Mutating an antibody Fv against an archaeal lipoate-protein ligase

The target is an archaeal lipoate-protein ligase, or possibly one domain of it. The site is a set of strands and adjoining loops, where hydrophobic side chains lie among charged ones, with a helix alongside.

Target sequence: MKNIKEVNGYSVGEIKASKYLRVVLRKKDDNVIEDIKIIGDFFAFPESAVDSLEDDLKGKTLEEALNIVEGYDVIFTGITKEDLKNAIKQAFKGGKNL

Starting antibody: VH: QVQLQESGPGLVKPSETLSLTCAVSGYSISSFYALGWIRQPPGKGLEWIGSIDRDGDTNYNPSLKSRVTISVDTSKNQFSLKLSSVTAADTAVYYCAGRYFDDFSFSNWGQGTLVTVSS VL: QSVLTQPPSVSAAPGQKVTISCSGSSSNVDLFILSWYQQLPGTAPKRLIYDIDKRASGIPDRFSGSKSGTSATLGITGLQTGDEADYYCGTKAKTKGIVFGGGTKLEIK

The predicted pose of the binder on its target:
């Protein structure tokens, strides 16, 4: 298993599904998402949903973030919502509270 | 040693289709996550043309999208570029390049081939 | 493309240090997937830096990368005449394609 990955001080979660998925995040107070980006070769419908989801995840705990992803009005191709949730968990594990 | 080598006609007439092939040696083409084409007009910067990933899904520069086709022939360890309806503005050095799965950068580049669009 | 902005040129004397900036112009360009390429005259680009701050294999540690906000920086110390080249940043624009900066010519004077 690879050690926890960081990019410029952000924790990284990666899932190699049908398409590549990377989540980078920075935590506030070790349990709240301060900033998050969802990046990869997958597709999303509507196209704006990824940006909206990033914004909605800011200020959330891990549990809240996973619930938001599960219920989000978005259709992915190349990854699943479960893949995205696992990438977020992996990035949180790179922090101290996981 | 991994090598990428572009080949194809160096001269293409306006309105015709530019067609290039990239041969990969020393490495299986399917071991790259994605394969791309980048061009550089003389004296100018790099412009990404498009990529094809391991699943055969293509992603093209929006400014070129209607004219670009990228394909892979794994049995020949090669991939190709077709750019239709060329004009003098398509004169450039054309590079093929490979990208690894979790790198998102072009780790391996061909040496480039100049294609001139002229009557 | 003005999505990634680089200065057109920089210059410095041998032995000195230089930095080259690469700035994103929108939230669509997050610069968390950013690389730097060196193009010596008459040659293909060669990757120097990937993932913002990681050196490619065989690249000496006088080349470094960093990011602050929507701006990334390539640093080159101990400048040598052989460093005279064009330098490009490149990024993956979220779920879309690849974007390169306009390039920076480094002149060693």
């Amino acid at each position: 298993m690879k050690n926890i990955k960081e990019v410029n001080g952000y924790s990284v979660g990666e899932i190699k599904a049908s398409k590549y998925l990377r989540v980078v995040l920075r935590k506030k107070d070790d349990n709240v998402i301060e900033d998050i980006k969802i990046i990869g070769d997958f597709f999303a419908f509507p196209e704006s949903a990824v940006d909206s989801l990033e914004d909605d995840l800011k200020g959330k705990t891990l549990e809240e973030a996973l619930n938001i992803v599960e219920g989000y009005d978005v259709i992915f191709t190349g990854i699943t919502k479960e893949d995205l949730k696992n990438a977020i968990k992996q990035a949180f594990k790179g922090g101290k509270n996981l | 040693q991994v090598q990428l080598q572009e080949s194809g006609p160096g001269l293409v007439k306006p309105s015709e289709t530019l067609s290039l092939t990239c041969a990969v040696s020393g490495y299986s083409i399917s071991s790259f996550y994605a394969l791309g084409w980048i061009r550089q007009p003389p004296g100018k910067g790099l412009e990404w043309i498009g990529s094809i990933d391991r699943d055969g899904d293509t992603n093209y520069n929006p400014s070129l999208k209607s004219r670009v086709t990228i394909s892979v022939d794994t049995s020949k360890n090669q991939f190709s570029l077709k750019l239709s309806s060329v004009t003098a503005a398509d004169t450039a050095v054309y590079y093929c390049a490979g990208r690894y799965f979790d790198d998102f950068s072009f780790s391996n580049w061909g040496q480039g081939t100049l294609v001139t669009v002229s009557s | 493309q003005s999505v990634l902005t680089q200065p057109p040129s920089v210059s410095a004397a041998p032995g000195q240090k230089v930095t080259i900036s690469c700035s994103g112009s929108s939230s669509n360009v997050d610069l968390f997937i950013l690389s730097w390429y060196q193009q010596l005259p008459g040659t293909a680009p060669k990757r120097l830096i990937y993932d913002i701050d990681k050196r490619a294999s065989g690249i000496p540690d006088r080349f470094s990368g960093s990011k602050s906000g929507t701006s990334a920086t390539l640093g080159i110390t101990g400048l040598q005449t052989g460093d005279e080249a064009d330098y490009y940043c490149g990024t993956k624009a979220k779920t879309k394609g690849i974007v390169f900066g306009g390039g920076t010519k480094l002149e060693i004077k």

Antibody residues are marked HC (heavy chain) or LC (light chain), and numbering is sequential along each chain. Every structure and outcome here is a computed prediction, untested by experiment.

The first candidate combines HC N59Y, LC I33T and LC A93D. Of the original residues, only LC Ile33 in CDR-L1 steadily touches the target, at Ile39. Once these mutations are introduced, the antibody is predicted to become a far weaker binder, with no reliable placement on the target. A small, polar threonine may spoil the hydrophobic pairing, though the other mutations could contribute. The starting sequence remains the working design.

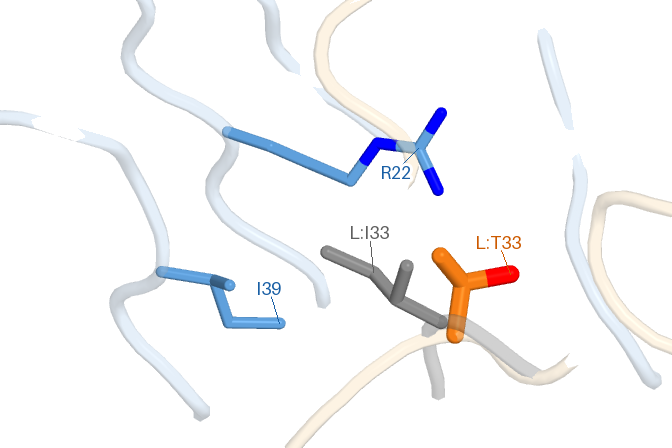
LC I33T overlaid on the earlier pose, with the old side chain gray, the new one orange, and target Arg22 and Ile39 blue. Only one of the repeated predictions is pictured each time, with dashes for its possible hydrogen bonds; the discussion ignores those that don't recur across predictions.

Next come HC D55G, HC F104W and LC K94L. HC Asp55 hydrogen-bonds to target Ser18 and pairs with target Lys19, HC Phe104 rests against target Tyr20, and LC Lys94 forms a salt bridge with target Asp51. The modelled interaction between the target and this variant suffers greatly. No dependable pose emerges. Lost charge pairing is a plausible cause, but so is the bulk of tryptophan.

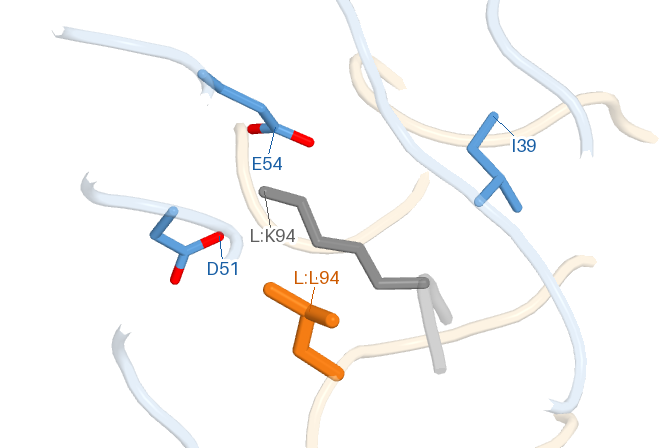
LC K94L overlaid on the earlier pose, near target Ile39, Asp51 and Glu54.

LC D51Y replaces a CDR-L2 aspartate that forms salt bridges with target Lys5 and Arg22. With it present, the antibody's hold is expected to loosen sharply. The new geometry is uncertain, but this lone mutation suggests that the basic patch needs a compact, negative partner.

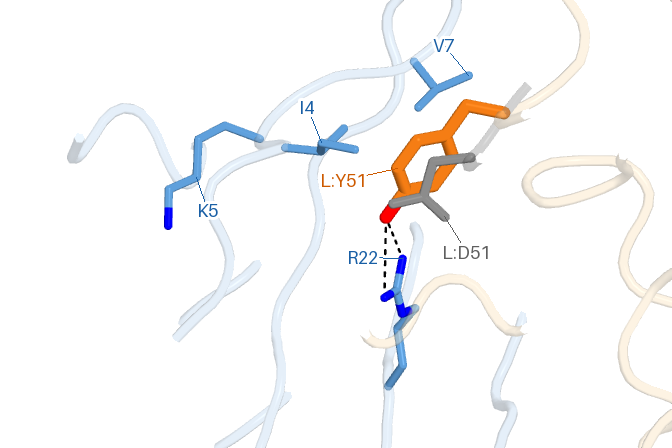
LC D51Y with target Ile4, Lys5, Val7 and Arg22.

HC Y33R and HC F104L remove aromatic rings: the CDR-H1 tyrosine lies against and hydrogen-bonds to target Asp41, while the CDR-H3 phenylalanine meets target Tyr20. Once both are introduced, the antibody becomes a weaker binder in the prediction. Its contacts cannot be assigned. Ring packing may be missed, or arginine may sit poorly near target Lys19.

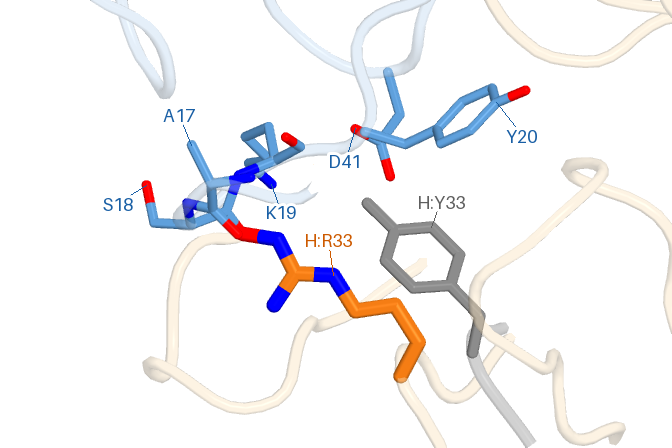
HC Y33R with target Ser18, Lys19, Tyr20 and Asp41.

Another candidate joins HC F104L to LC I33F and LC D53H. The original residues touch target Tyr20, Ile39 and, only faintly, Asn8, respectively. The predicted interaction suffers. Without a trustworthy pose, a poorer hydrophobic fit is only a guess, and no single mutation can be blamed.

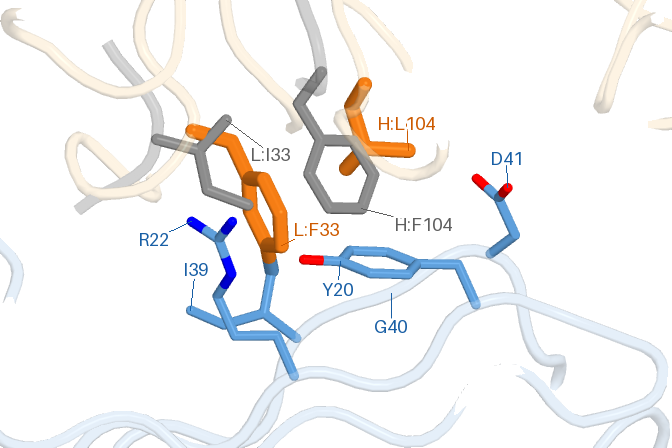
LC I33F and HC F104L with target Tyr20, Arg22 and Ile39.

HC R54Y, HC N59H and HC D102G follow. The first two positions, in CDR-H2, have no lasting contact, while HC Asp102 in CDR-H3 leans on target Tyr20 near the negative target Glu14. Provided all three are present, the modelled hold tightens greatly, and this becomes the working design. HC Tyr54 hydrogen-bonds to the backbone of target Ser18, HC His59 meets target Phe43, and the HC Gly102 backbone hydrogen-bonds to target Arg22. Relief of charge repulsion probably helps, but cannot be separated from these new contacts.

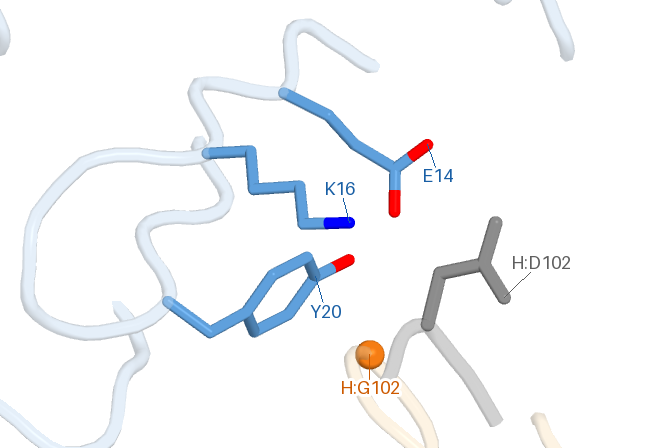
HC D102G with target Glu14, Lys16 and Tyr20.

LC N28K alters a CDR-L1 residue with no regular target partner. Once it is introduced, the antibody is predicted to become a tighter binder, and the mutation is kept. The lysine has no partner either, although LC Lys96 now lies against target Phe43. Any benefit seems indirect.

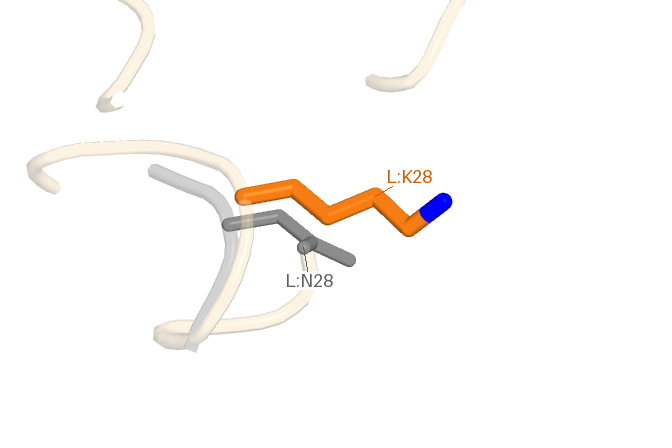
LC N28K, with no target residue close enough to draw.

The next mutations are HC Y33N, HC F101D and LC D53I. In the working design, HC Tyr33 hydrogen-bonds to target Lys19 and touches target Asp41, HC Phe101 covers target Lys16, Lys19 and Tyr20, and LC Asp53 hydrogen-bonds to the backbone of target Asn8. The computed interaction suffers badly, and the pose is unresolved. The target lysines' long carbon chains may favor an aromatic neighbor over a carboxylate, though all three mutations remove contacting side chains.

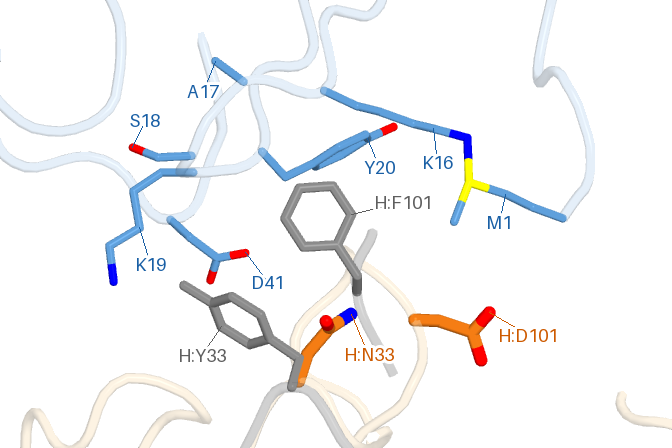
HC F101D and HC Y33N overlaid on the earlier pose, near target Lys16, Lys19, Tyr20 and Asp41.

HC L35W and LC I98W enlarge residues in CDR-H1 and CDR-L3 that do not steadily reach the target. Provided both are present, the hold is expected to tighten, so they join the working design. Neither tryptophan engages the target, and contacts do not explain the gain. Better support of the loops is one possibility.

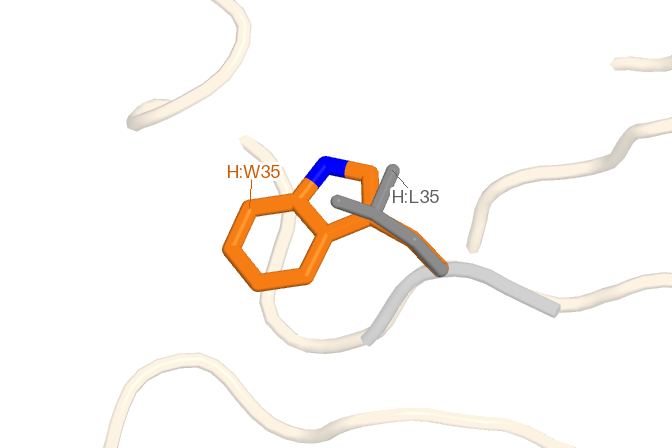
HC L35W, with no target residue within drawing range.

HC D53G and LC D53S replace an aspartate in each chain. The first pairs with target Lys19, and the second hydrogen-bonds to the backbone of target Asn8. With both introduced, the antibody becomes a much weaker predicted binder. Both contacts vanish, as do the LC Lys54 bond to the target Glu6 backbone and HC Phe101 packing against target Lys19. Contacts gained elsewhere apparently cannot compensate.

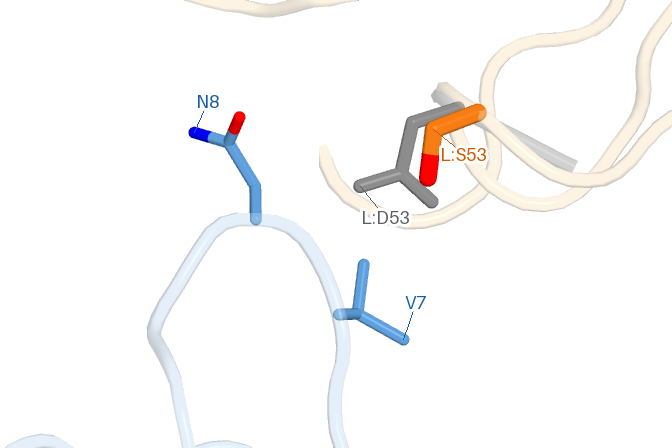
LC D53S with target Val7 and Asn8.

HC D55E lengthens a partner of target Lys19, while HC F104I replaces a ring now spanning target Tyr20, Ile39 and Gly40. The modelled interaction with this variant suffers severely. The glutamate keeps the salt bridge and adds contact with target Ser18, but the isoleucine reaches only target Tyr20. Reduced coverage is a likely cause, though HC Tyr33 and HC Phe101 also lose contact with target Lys19, perhaps disturbed by the longer acid.

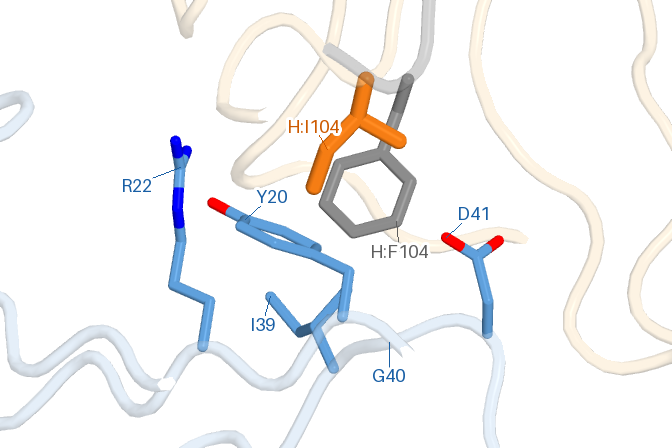
HC F104I with target Tyr20, Ile39 and Gly40.

In CDR-H2, HC D57F removes another salt bridge to target Lys19, and HC H59V replaces a histidine that by now has no steady contact. With both present, the predicted hold stays about the same, and the working design is unchanged. HC Phe57 settles against target Phe43, HC Val59 remains unengaged, and LC Lys96 hydrogen-bonds to the backbone of target Phe42. These gains may offset the lost charge pair.

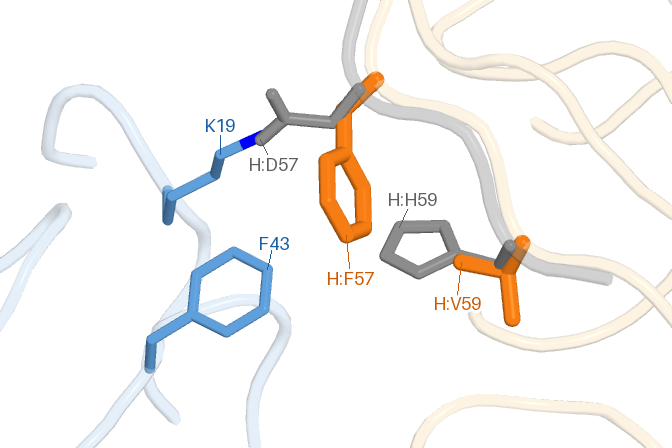
HC D57F and HC H59V with target Lys19 and Phe43.

HC R99H is paired with LC I33T. HC Arg99 in CDR-H3 forms a salt bridge with target Asp41, and LC Ile33 still rests on target Ile39. Once these are introduced, the antibody is computed to be a far weaker binder. The histidine loses the bridge and the threonine only grazes target Ile39, which LC Asp30 also leaves. LC Lys92 picks up target Asp41, but this seems insufficient.

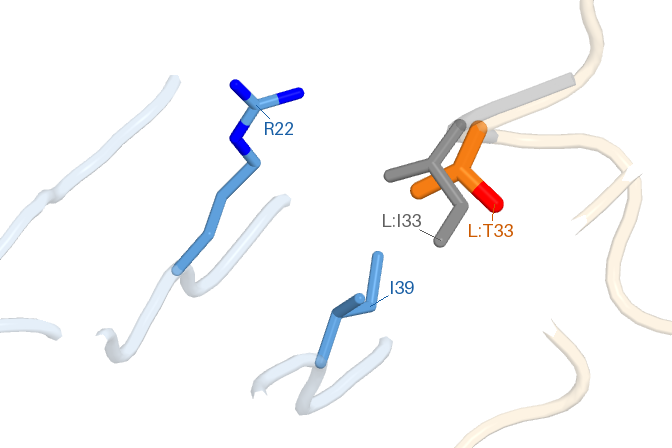
LC I33T with target Arg22 and Ile39.

Another candidate combines HC R99H with HC Y100I, changing the partner of target Asp41 and a neighbor with no consistent contact. The predicted interaction suffers greatly. Neither new residue engages the target, the pose shifts, and HC Phe101 and HC Phe104 slip off target Lys19 and Ile39, respectively. Both candidates with HC R99H point to the arginine's importance, though neither isolates it.

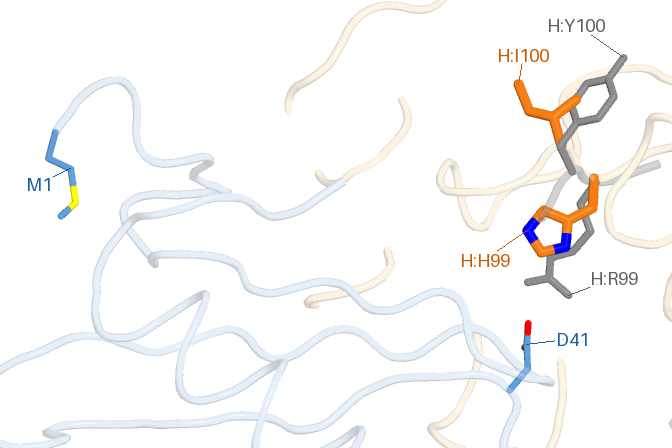
HC R99H and HC Y100I with target Met1 and Asp41.

LC F32I changes a CDR-L1 ring that sits against target Tyr10, Val24 and Lys37. With this mutation present, the hold is expected to loosen. The isoleucine keeps target Tyr10 but trades the others for target Val7 and Ile39, and the LC Lys67 backbone loses its bond to target Asn8. A broad, flat ring probably fits this surface better than a branched chain.

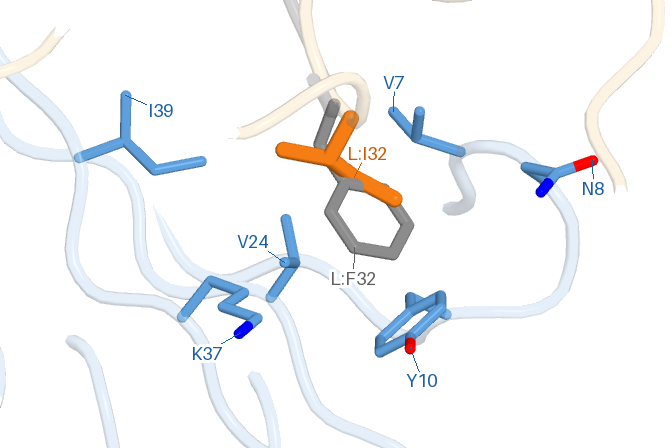
LC F32I with target Val7, Tyr10, Val24, Lys37 and Ile39.

The best design overall carries HC L35W, R54Y, N59H and D102G with LC N28K and I98W. It is predicted to bind far better than the start, through a confidently modelled interface.

Final antibody: VH: QVQLQESGPGLVKPSETLSLTCAVSGYSISSFYAWGWIRQPPGKGLEWIGSIDYDGDTHYNPSLKSRVTISVDTSKNQFSLKLSSVTAADTAVYYCAGRYFGDFSFSNWGQGTLVTVSS VL: QSVLTQPPSVSAAPGQKVTISCSGSSSKVDLFILSWYQQLPGTAPKRLIYDIDKRASGIPDRFSGSKSGTSATLGITGLQTGDEADYYCGTKAKTKGWVFGGGTKLEIK

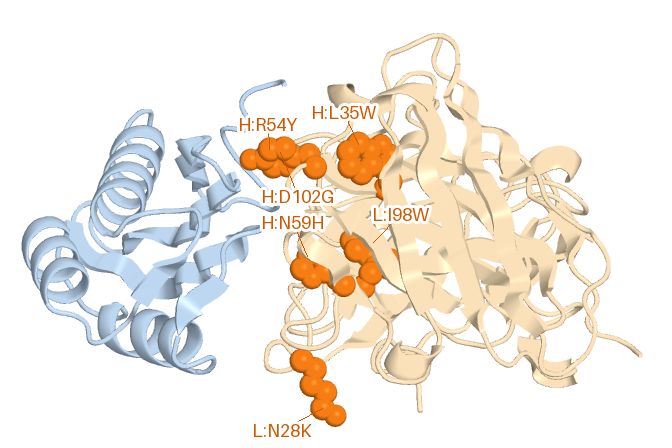
The whole final complex, with the target pale blue, the antibody pale orange, and side chains that differ from the start as orange spheres.

The predictions favor a binder that covers this target's hydrophobic surface and matches the charges around it. That means aromatic rings at LC 32 for target Tyr10 and Val24, at HC 101 and HC 104 around target Tyr20, and at HC 33 beside target Asp41, plus isoleucine at LC 33 for target Ile39. They also favor LC Asp51 facing target Arg22, HC Asp53 and HC Asp55 facing target Lys19, HC Arg99 facing target Asp41, and LC Lys94 facing target Asp51. Of these, only LC 32 and LC 51 are tested singly.

HC Tyr54, HC Gly102, LC Lys28 and the tryptophans at HC 35 and LC 98 accompany predicted gains, while HC 57 and HC 59 appear tolerant. The predictions argue against shrinking the contacting rings, removing salt bridges without compensation, and placing an acid near target Glu14.